Interviewer: The target is the bacterial divalent-cation tolerance protein CutA: MRVPEEFTFVLVTAPDMALARRLAKTALEGKLAACANIIPAVESHYWWEGKLESSSEVLLIFKTRQELLPKLERTVRGVHPYDTPEFVGIPLTAGSRKYLTWLAESTAID

The starting minibinder is: GVRARSVEDAVRRVRELLARGQPEEAQELAEEYDRQFPDAEFEETILLFQAAAEIWKALNPGRRR

A model of the two together, with the target as the first chain:
Amino acid sequence: MRVPEEFTFVLVTAPDMALARRLAKTALEGKLAACANIIPAVESHYWWEGKLESSSEVLLIFKTRQELLPKLERTVRGVHPYDTPEFVGIPLTAGSRKYLTWLAESTAID
Amino acid sequence: GVRARSVEDAVRRVRELLARGQPEEAQELAEEYDRQFPDAEFEETILLFQAAAEIWKALNPGRRR
């Protein structure tokens, strides 16, 4: 039986849609995530090197297993153009049994 | 458009343009190669993505996170 806590959303930002699509393709082809949602426009405001900066970005939401986070992170960091790319996990607290089964079946175990 | 023999050949050609200081040309070429290799395998996808990230850095030298 699959429990929601085995799974997580992972939020990643990309500088544009082209790189977001590449991130999604890479993660899905490696079976490091079952799904990637792409939100094509977010406005990011943040402190960077002592300055308040802003930029237009793209937000990805990956849906995957907690156990795959280290490999997913290494893969994202190996290709992402940012020095410090956003990569944060949000564990699931609930999910239908059918959906969680699909999530597990769509991601790598080994 | 320019046809590449392989993903490795495509990445090499893109990197040559970057080395010549031609990142806009590199981007146009990389977009053509995206159409040429729609079913790239995982390792090939990594190579194409690394090249795309290099282009992005060249086009956005002051933009970082």
């Amino acid at each position: 039986m699959r429990v929601p806590e085995e799974f997580t959303f992972v939020l990643v930002t990309a500088p544009d849609m082209a790189l977001a699509r590449r991130l999604a393709k890479t993660a899905l082809e490696g079976k490091l995530a079952a799904c990637a949602n792409i939100i094509p426009a977010v406005e990011s405001h943040y402190w960077w090197e002592g300055k308040l900066e802003s930029s237009s970005e793209v937000l990805l939401i990956f849906k995957t297993r907690q156990e795959l986070l280290p490999k997913l992170e290494r893969t994202v960091r190996g290709v992402h153009p940012y020095d410090t790319p956003e990569f944060v996990g949000i564990p699931l607290t609930a999910g239908s049994r059918k959906y969680l089964t699909w999530l597990a079946e769509s991601t790598a175990i080994d | 458009g320019v046809r590449a023999r392989s993903v490795e050949d495509a990445v090499r050609r893109v990197r040559e343009l970057l080395a010549r200081g031609q990142p806009e040309e590199a981007q146009e070429l990389a977009e053509e190669y995206d159409r040429q290799f729609p079913d790239a395998e995982f390792e090939e996808t990594i190579l194409l993505f690394q090249a795309a990230a290099e282009i992005w850095k060249a086009l956005n030298p002051g933009r970082r996170r």

Designer: The structures and the effects of each sequence change are inferred from computer predictions, not measured.

Interviewer: Estimate whether the binder replacement Arg13Val improves, impairs or maintains binding.

Designer: It likely maintains binding. Position 13, in the binder's first helix, has no lasting contact with the target as either residue. Elsewhere, the binder's tail gains a backbone hydrogen bond to target Asp83 while other contacts drop away, with no clear net effect. The starting design remains the baseline, the best so far, on which the next candidate is built.

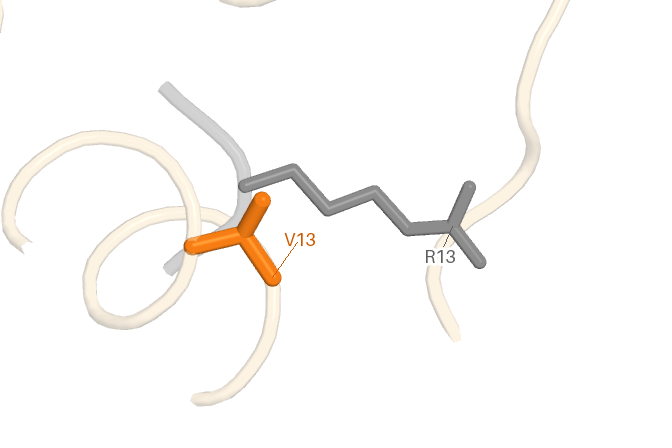
Arg13Val, with the old side chain gray and the new one orange; target residues, blue in these close-ups, are too distant to appear here. Throughout, dashed lines are the polar contacts of just the one model drawn; only those that persist from model to model count as bonds in the text.

Interviewer: True or false: Trp56Tyr/Arg63Pro would boost affinity.

Designer: False; predicted affinity goes down. Trp56, in the binder's third helix, lies against target Pro15, Leu19, Pro81 and Tyr82, and Arg63 in the tail hydrogen-bonds to the backbone of target Ser56. This candidate cannot be placed reliably on the target. A smaller ring or a stiffer tail could be responsible.

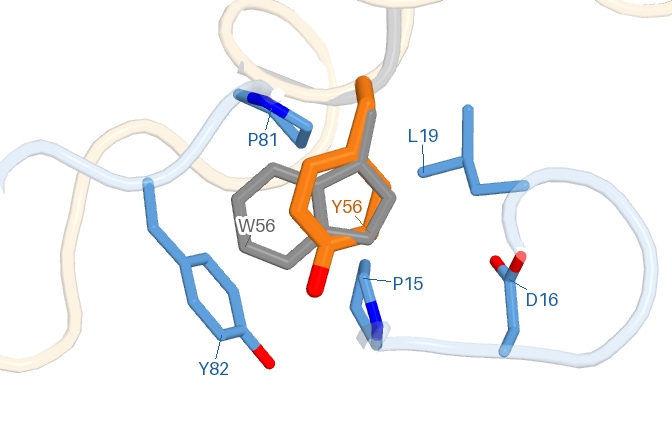
Trp56Tyr, overlaid on the baseline pose beside target Pro15, Leu19, Pro81 and Tyr82.

Interviewer: What does Trp56Ala alone do to the strength of the complex?

Designer: It is predicted to weaken it, leaving the binding arrangement uncertain. Alanine's methyl group probably cannot cover the nonpolar patch that tryptophan's broad ring system spans, so Trp56 stays.

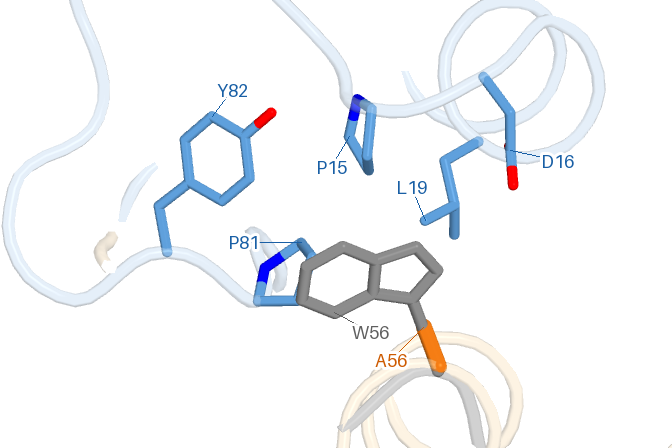
Trp56Ala, overlaid on the baseline pose beside target Pro15, Leu19, Pro81 and Tyr82.

Interviewer: Does Phe42Ser improve, impair or maintain binding?

Designer: It likely impairs binding. Phe42, early in the binder's third helix, rests on Thr26 and Gly30 of a target helix. Glycine has no side chain, so it leaves room for a ring to lie close. Small, polar serine presumably leaves that space empty, though its own contacts are unresolved.

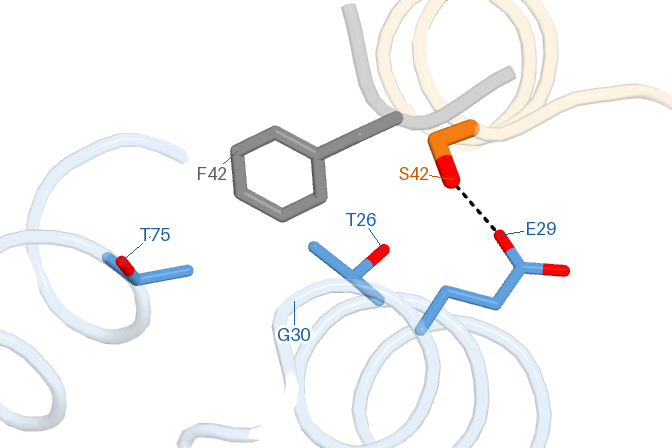
Phe42Ser with target Thr26, Glu29, Gly30 and Thr75.

Interviewer: True or false: Ala52Gly/Ala53Ile would raise affinity.

Designer: False; computed affinity falls, and no dependable pose emerges. In the baseline's third helix, Ala52 touches target Arg22 and Ala53 touches target Pro81. Glycine may loosen the helix and isoleucine may crowd a close fit, but this candidate cannot separate the two effects.

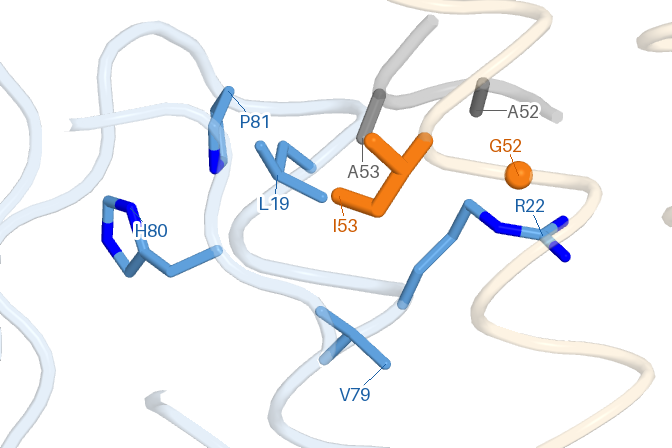
Ala52Gly/Ala53Ile with target Leu19, Arg22, Val79, His80 and Pro81.

Interviewer: What does Glu41Asp do to the complex?

Designer: It strengthens it, according to the prediction. In the loop before the binder's third helix, glutamate has no steady partner on the target, and the shorter aspartate only grazes target Glu29. Binder Arg63 also loses its hydrogen bond to target Ser56. These contacts do not explain the gain, but Asp41 joins the baseline.

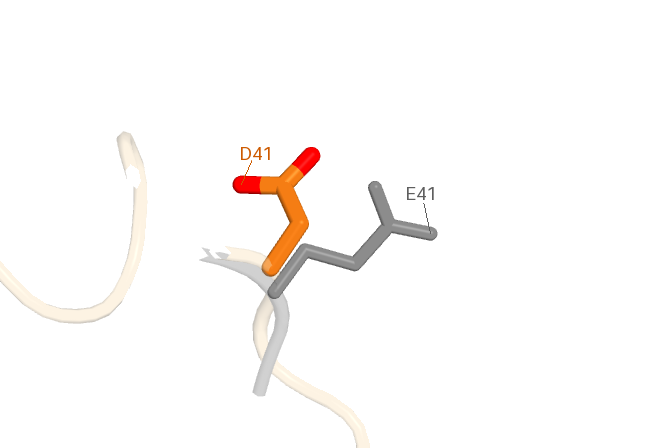
Glu41Asp, with no target residue near enough to draw.

Interviewer: On that baseline, what is your estimate for Phe42Ser?

Designer: It likely impairs binding severely, and again the binder has no reliable placement. Losing the ring that covers target Thr26 and Gly30 is unfavorable in both backgrounds, which suggests that it anchors this end of the helix.

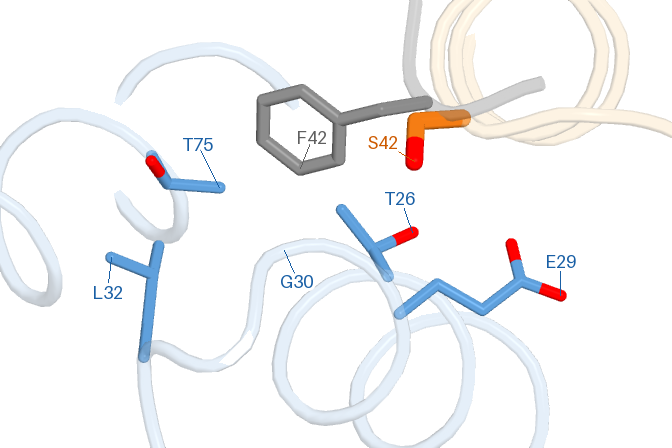
Phe42Ser with target Thr26, Glu29, Gly30, Leu32 and Thr75.

Interviewer: True or false: Asp34Gln would boost affinity.

Designer: False; predicted affinity drops sharply. Asp34, in the binder's second helix, forms a salt bridge with target Arg22, whereas the glutamine candidate has no trustworthy pose. Glutamine is both neutral and longer, so it may give up the charge attraction without fitting well enough to compensate.

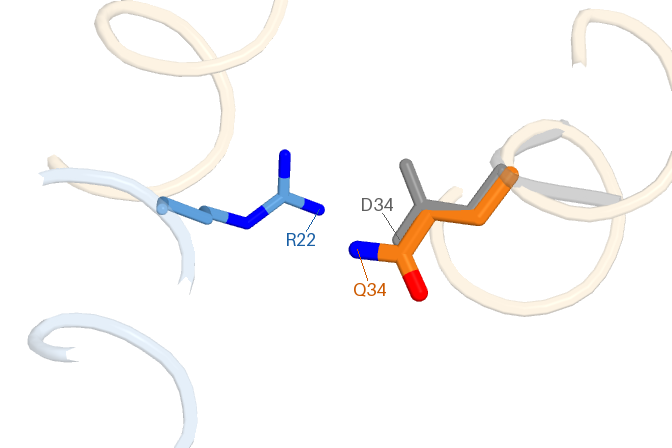
Asp34Gln, overlaid on the baseline pose beside target Arg22.

Interviewer: How does Ala30Leu/Arg63Phe affect the strength of the complex?

Designer: It is predicted to strengthen it greatly. Neither original residue holds a steady target contact in the baseline. Now Leu30, in the second helix, just reaches target Arg22, and Phe63 in the tail settles against target Tyr82. Binder Arg65 also gains a hydrogen bond to target Tyr46. Added nonpolar contact is a plausible cause, though neither replacement can take the credit alone. Both are carried forward.

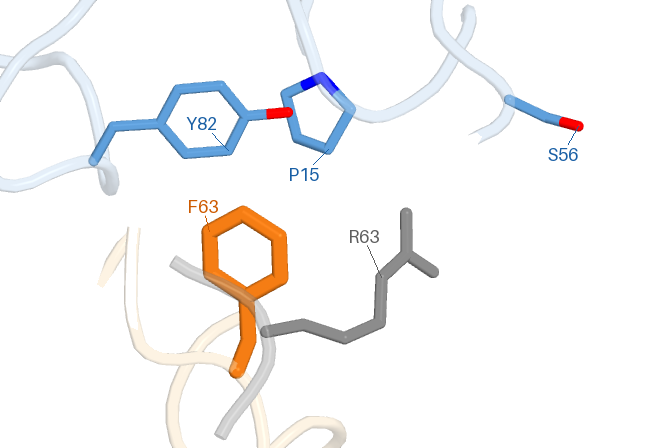
Arg63Phe with target Pro15, Ser56 and Tyr82.

Interviewer: Estimate whether Phe49Met improves, impairs or maintains binding.

Designer: It likely improves binding. In the middle of the third helix, phenylalanine contacts target Leu19, Arg22, Leu23 and Val79, and methionine keeps all but Leu23. Binder Leu30 now leans more fully on target Arg22, while binder Thr45 loses its hydrogen bond to target Glu29. A flexible hydrophobic chain may let the surrounding surfaces fit better than a rigid ring does. Met49 enters the baseline.

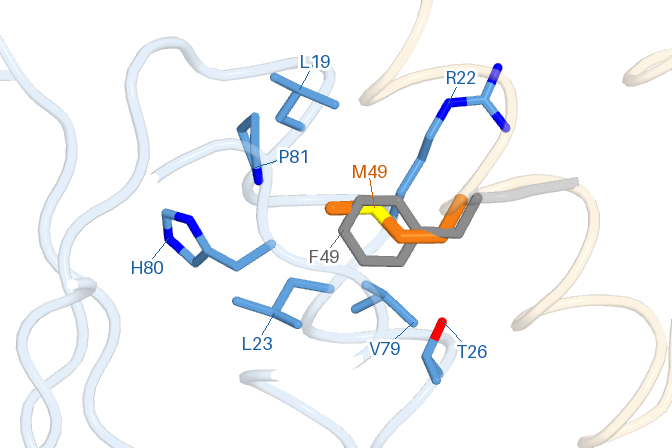
Phe49Met amid target residues including Leu19, Arg22, Leu23 and Val79.

Interviewer: True or false: Met49Asp would increase affinity.

Designer: False; expected affinity falls steeply, with no convincing bound arrangement. Although target Arg22 is nearby, methionine also touches target Leu19 and Val79. Burying a short, charged side chain against those hydrophobic residues is probably costly.

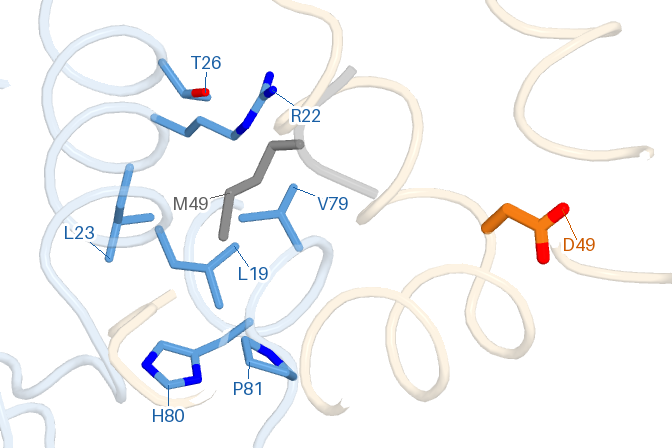
Met49Asp, overlaid on the baseline pose near target Leu19, Arg22, Leu23 and Val79.

Interviewer: What does Lys57Phe/Arg65Thr do to the complex?

Designer: It greatly weakens the modelled complex and leaves its geometry in doubt. Lys57, in the third helix, normally rests on target Pro81. Arg65, the binder's last residue, lies against target Tyr46, Trp48 and Tyr82, forms a salt bridge with Glu57, and makes backbone hydrogen bonds with Asp83 and Thr84. Threonine lacks arginine's reach and charge, a plausible explanation, but the replacement at 57 may contribute too.

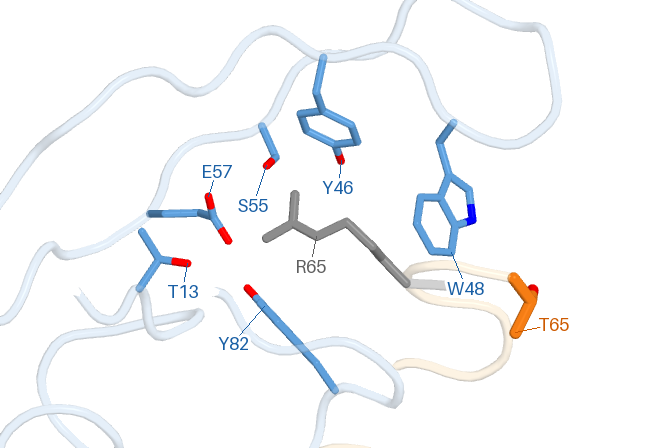
Arg65Thr, overlaid on the baseline pose near target Tyr46, Trp48, Glu57 and Tyr82.

Interviewer: Would Ala52Tyr improve, impair or maintain binding?

Designer: It likely impairs binding badly. Tyrosine touches target Arg22 as alanine does, but binder Leu30 loses its contact with that arginine. Binder Phe42 also parts from target Thr75, and binder Thr45 from target Lys25. The bulky ring seems to disturb packing well beyond its own position.

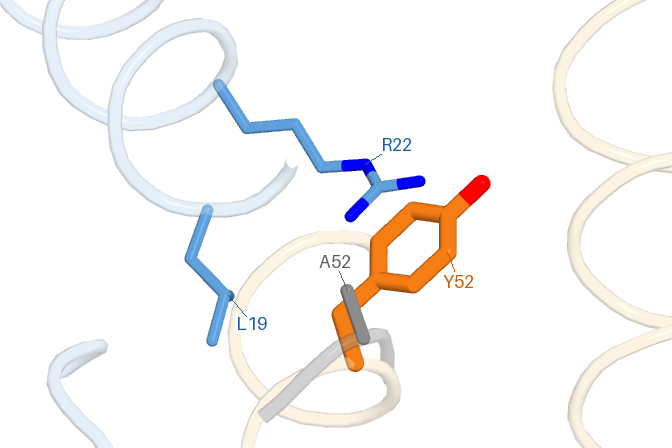
Ala52Tyr with target Leu19 and Arg22.

Interviewer: True or false: Phe42His would boost affinity.

Designer: False; predicted affinity is far lower. In this baseline, phenylalanine spans target Thr26, Glu29, Gly30, Leu32 and Thr75. Histidine keeps only Thr26 and Gly30, adding a hydrogen bond to the Thr26 backbone. Binder Thr45 regains its bond to target Glu29, but binder Ile46 loses target Val79. The new polar contacts apparently cannot repay the lost hydrophobic coverage.

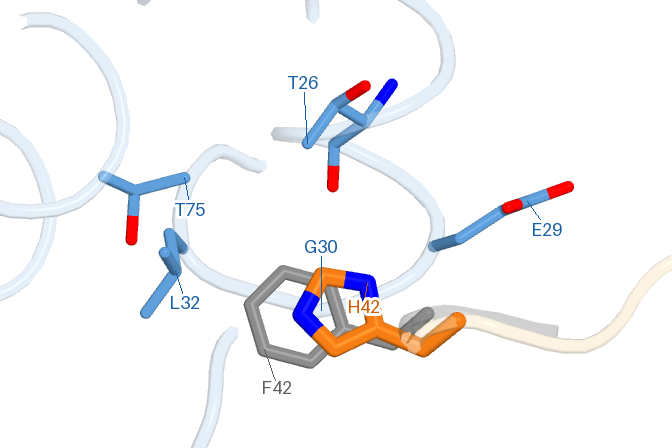
Phe42His with target Thr26, Glu29, Gly30, Leu32 and Thr75.

Interviewer: What does Ala40Glu do to binding strength?

Designer: It weakens it in the prediction. This binder loop alanine brushes target Lys25 and Glu29, while glutamate finds no lasting partner. Repulsion from Glu29 is possible, but contacts elsewhere are both gained and lost, so the cause is unclear.

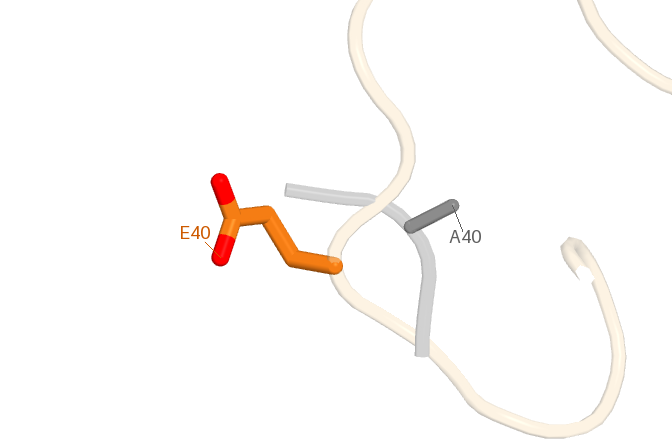
Ala40Glu, with no target residue near enough to draw.

Interviewer: Estimate the effect of Thr45Leu on binding.

Designer: It likely improves binding. Threonine, in the third helix, sits against target Lys25 and Thr26, and leucine extends that contact to Glu29. Lysine and glutamate have nonpolar stems beneath their charged tips, which leucine may cover more effectively. Binder Met49 loses touch with target Leu19, but this candidate becomes the baseline.

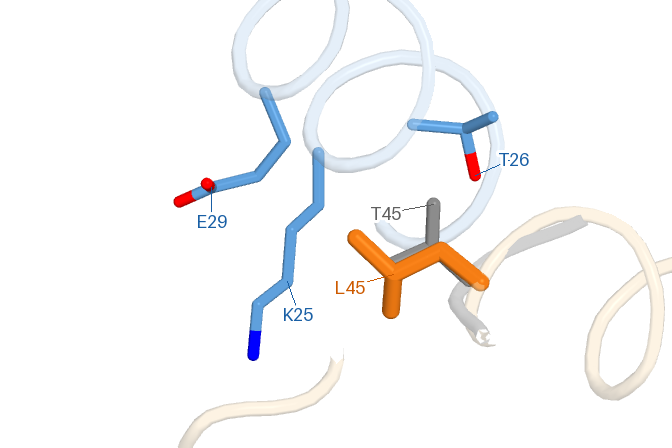
Thr45Leu with target Lys25, Thr26 and Glu29.

Interviewer: True or false: Leu48Ala would raise affinity.

Designer: False; computed affinity drops heavily, and the binder's placement becomes uncertain. Leu48, in the third helix, only skims target Arg22, so direct contact hardly explains the loss. It may instead support the binder's fold or hold neighboring side chains in position.

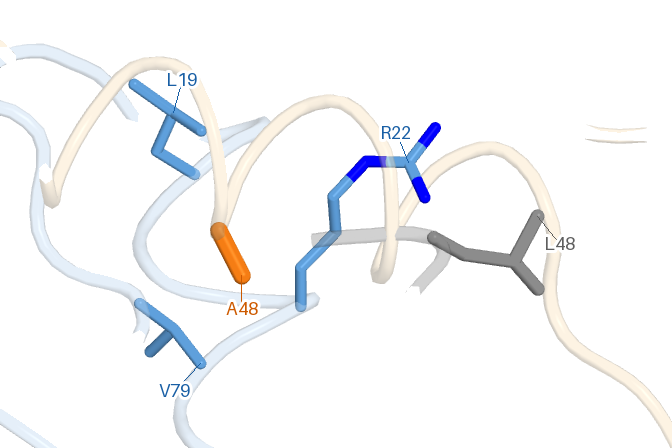
Leu48Ala, overlaid on the baseline pose near target Leu19, Arg22 and Val79.

Interviewer: What does Gly62Arg do to the complex?

Designer: It is expected to weaken it. Neither residue at this tail position steadily touches the target, and binder Ile46 and Met49 actually gain contacts with target Thr26 and Leu19, respectively. The contacts leave the result unexplained, though glycine may allow a bend that arginine resists.

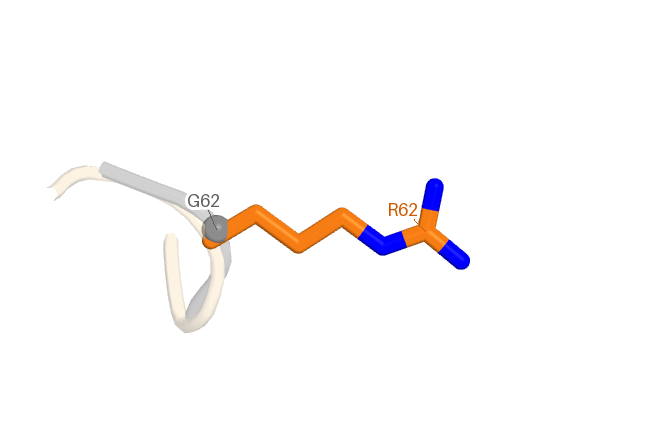
Gly62Arg, with no target residue near enough to draw.

Interviewer: Does Asp34Thr improve, impair or maintain binding?

Designer: It likely maintains binding. Threonine trades aspartate's salt bridge for a hydrogen bond and close contact with target Arg22, while binder Glu31 takes over the charge pairing. Set beside the glutamine result, this suggests that a short, neutral polar residue can serve when a neighbor supplies the charge. The baseline keeps Asp34.

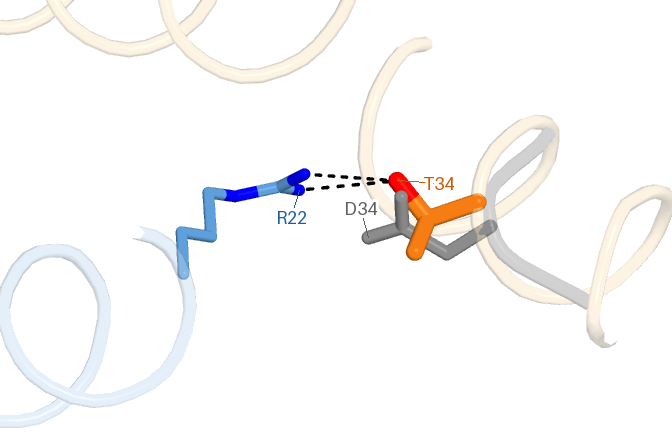
Asp34Thr with target Arg22.

Interviewer: Which candidate is best overall?

Designer: The one carrying Ala30Leu/Glu41Asp/Thr45Leu/Phe49Met/Arg63Phe. It has a confidently modelled interface and is predicted to bind far better than the start.

Its sequence is: GVRARSVEDAVRRVRELLARGQPEEAQELLEEYDRQFPDADFEELILLMQAAAEIWKALNPGFRR

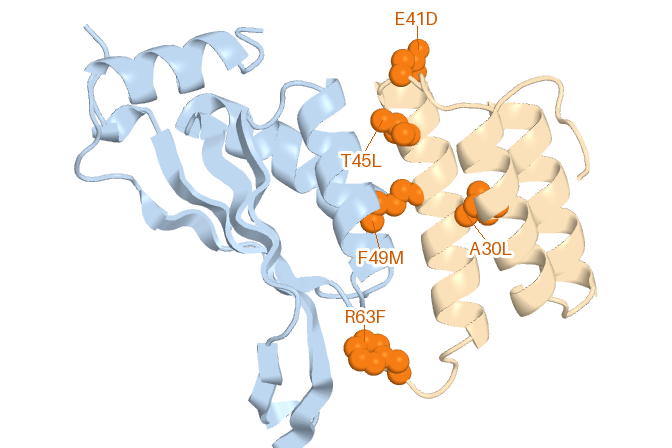
The whole final complex, with the target pale blue, the binder pale orange and the side chains that differ from the start as orange spheres.

Interviewer: What does this target want from a binder?

Designer: The predictions favor a largely hydrophobic helix face. On the binder, that means phenylalanine at 42 over target Thr26 and Gly30, leucine at 45 along target Lys25 and Glu29, flexible methionine at 49 by target Arg22 and Val79, and tryptophan at 56 across target Pro15, Leu19, Pro81 and Tyr82. Binder Ile46 and Gln50 also meet target Val79, though no alternatives to them are compared.

Around target Arg22, they favor a short polar residue at binder position 34, with a negative charge there or nearby, plus alanine at 52 and leucine at 48. Leu30 and Phe63 are favored as a pair, as is keeping Lys57 with Arg65, which reaches target Glu57 and the aromatic residues around it. In the binder's loops, they prefer Ala40, Asp41 and Gly62, for less evident reasons.

They argue against polar or charged replacements at 42 and 49, smaller side chains at 48 and 56, glutamine at 34 and a bulky ring at 52.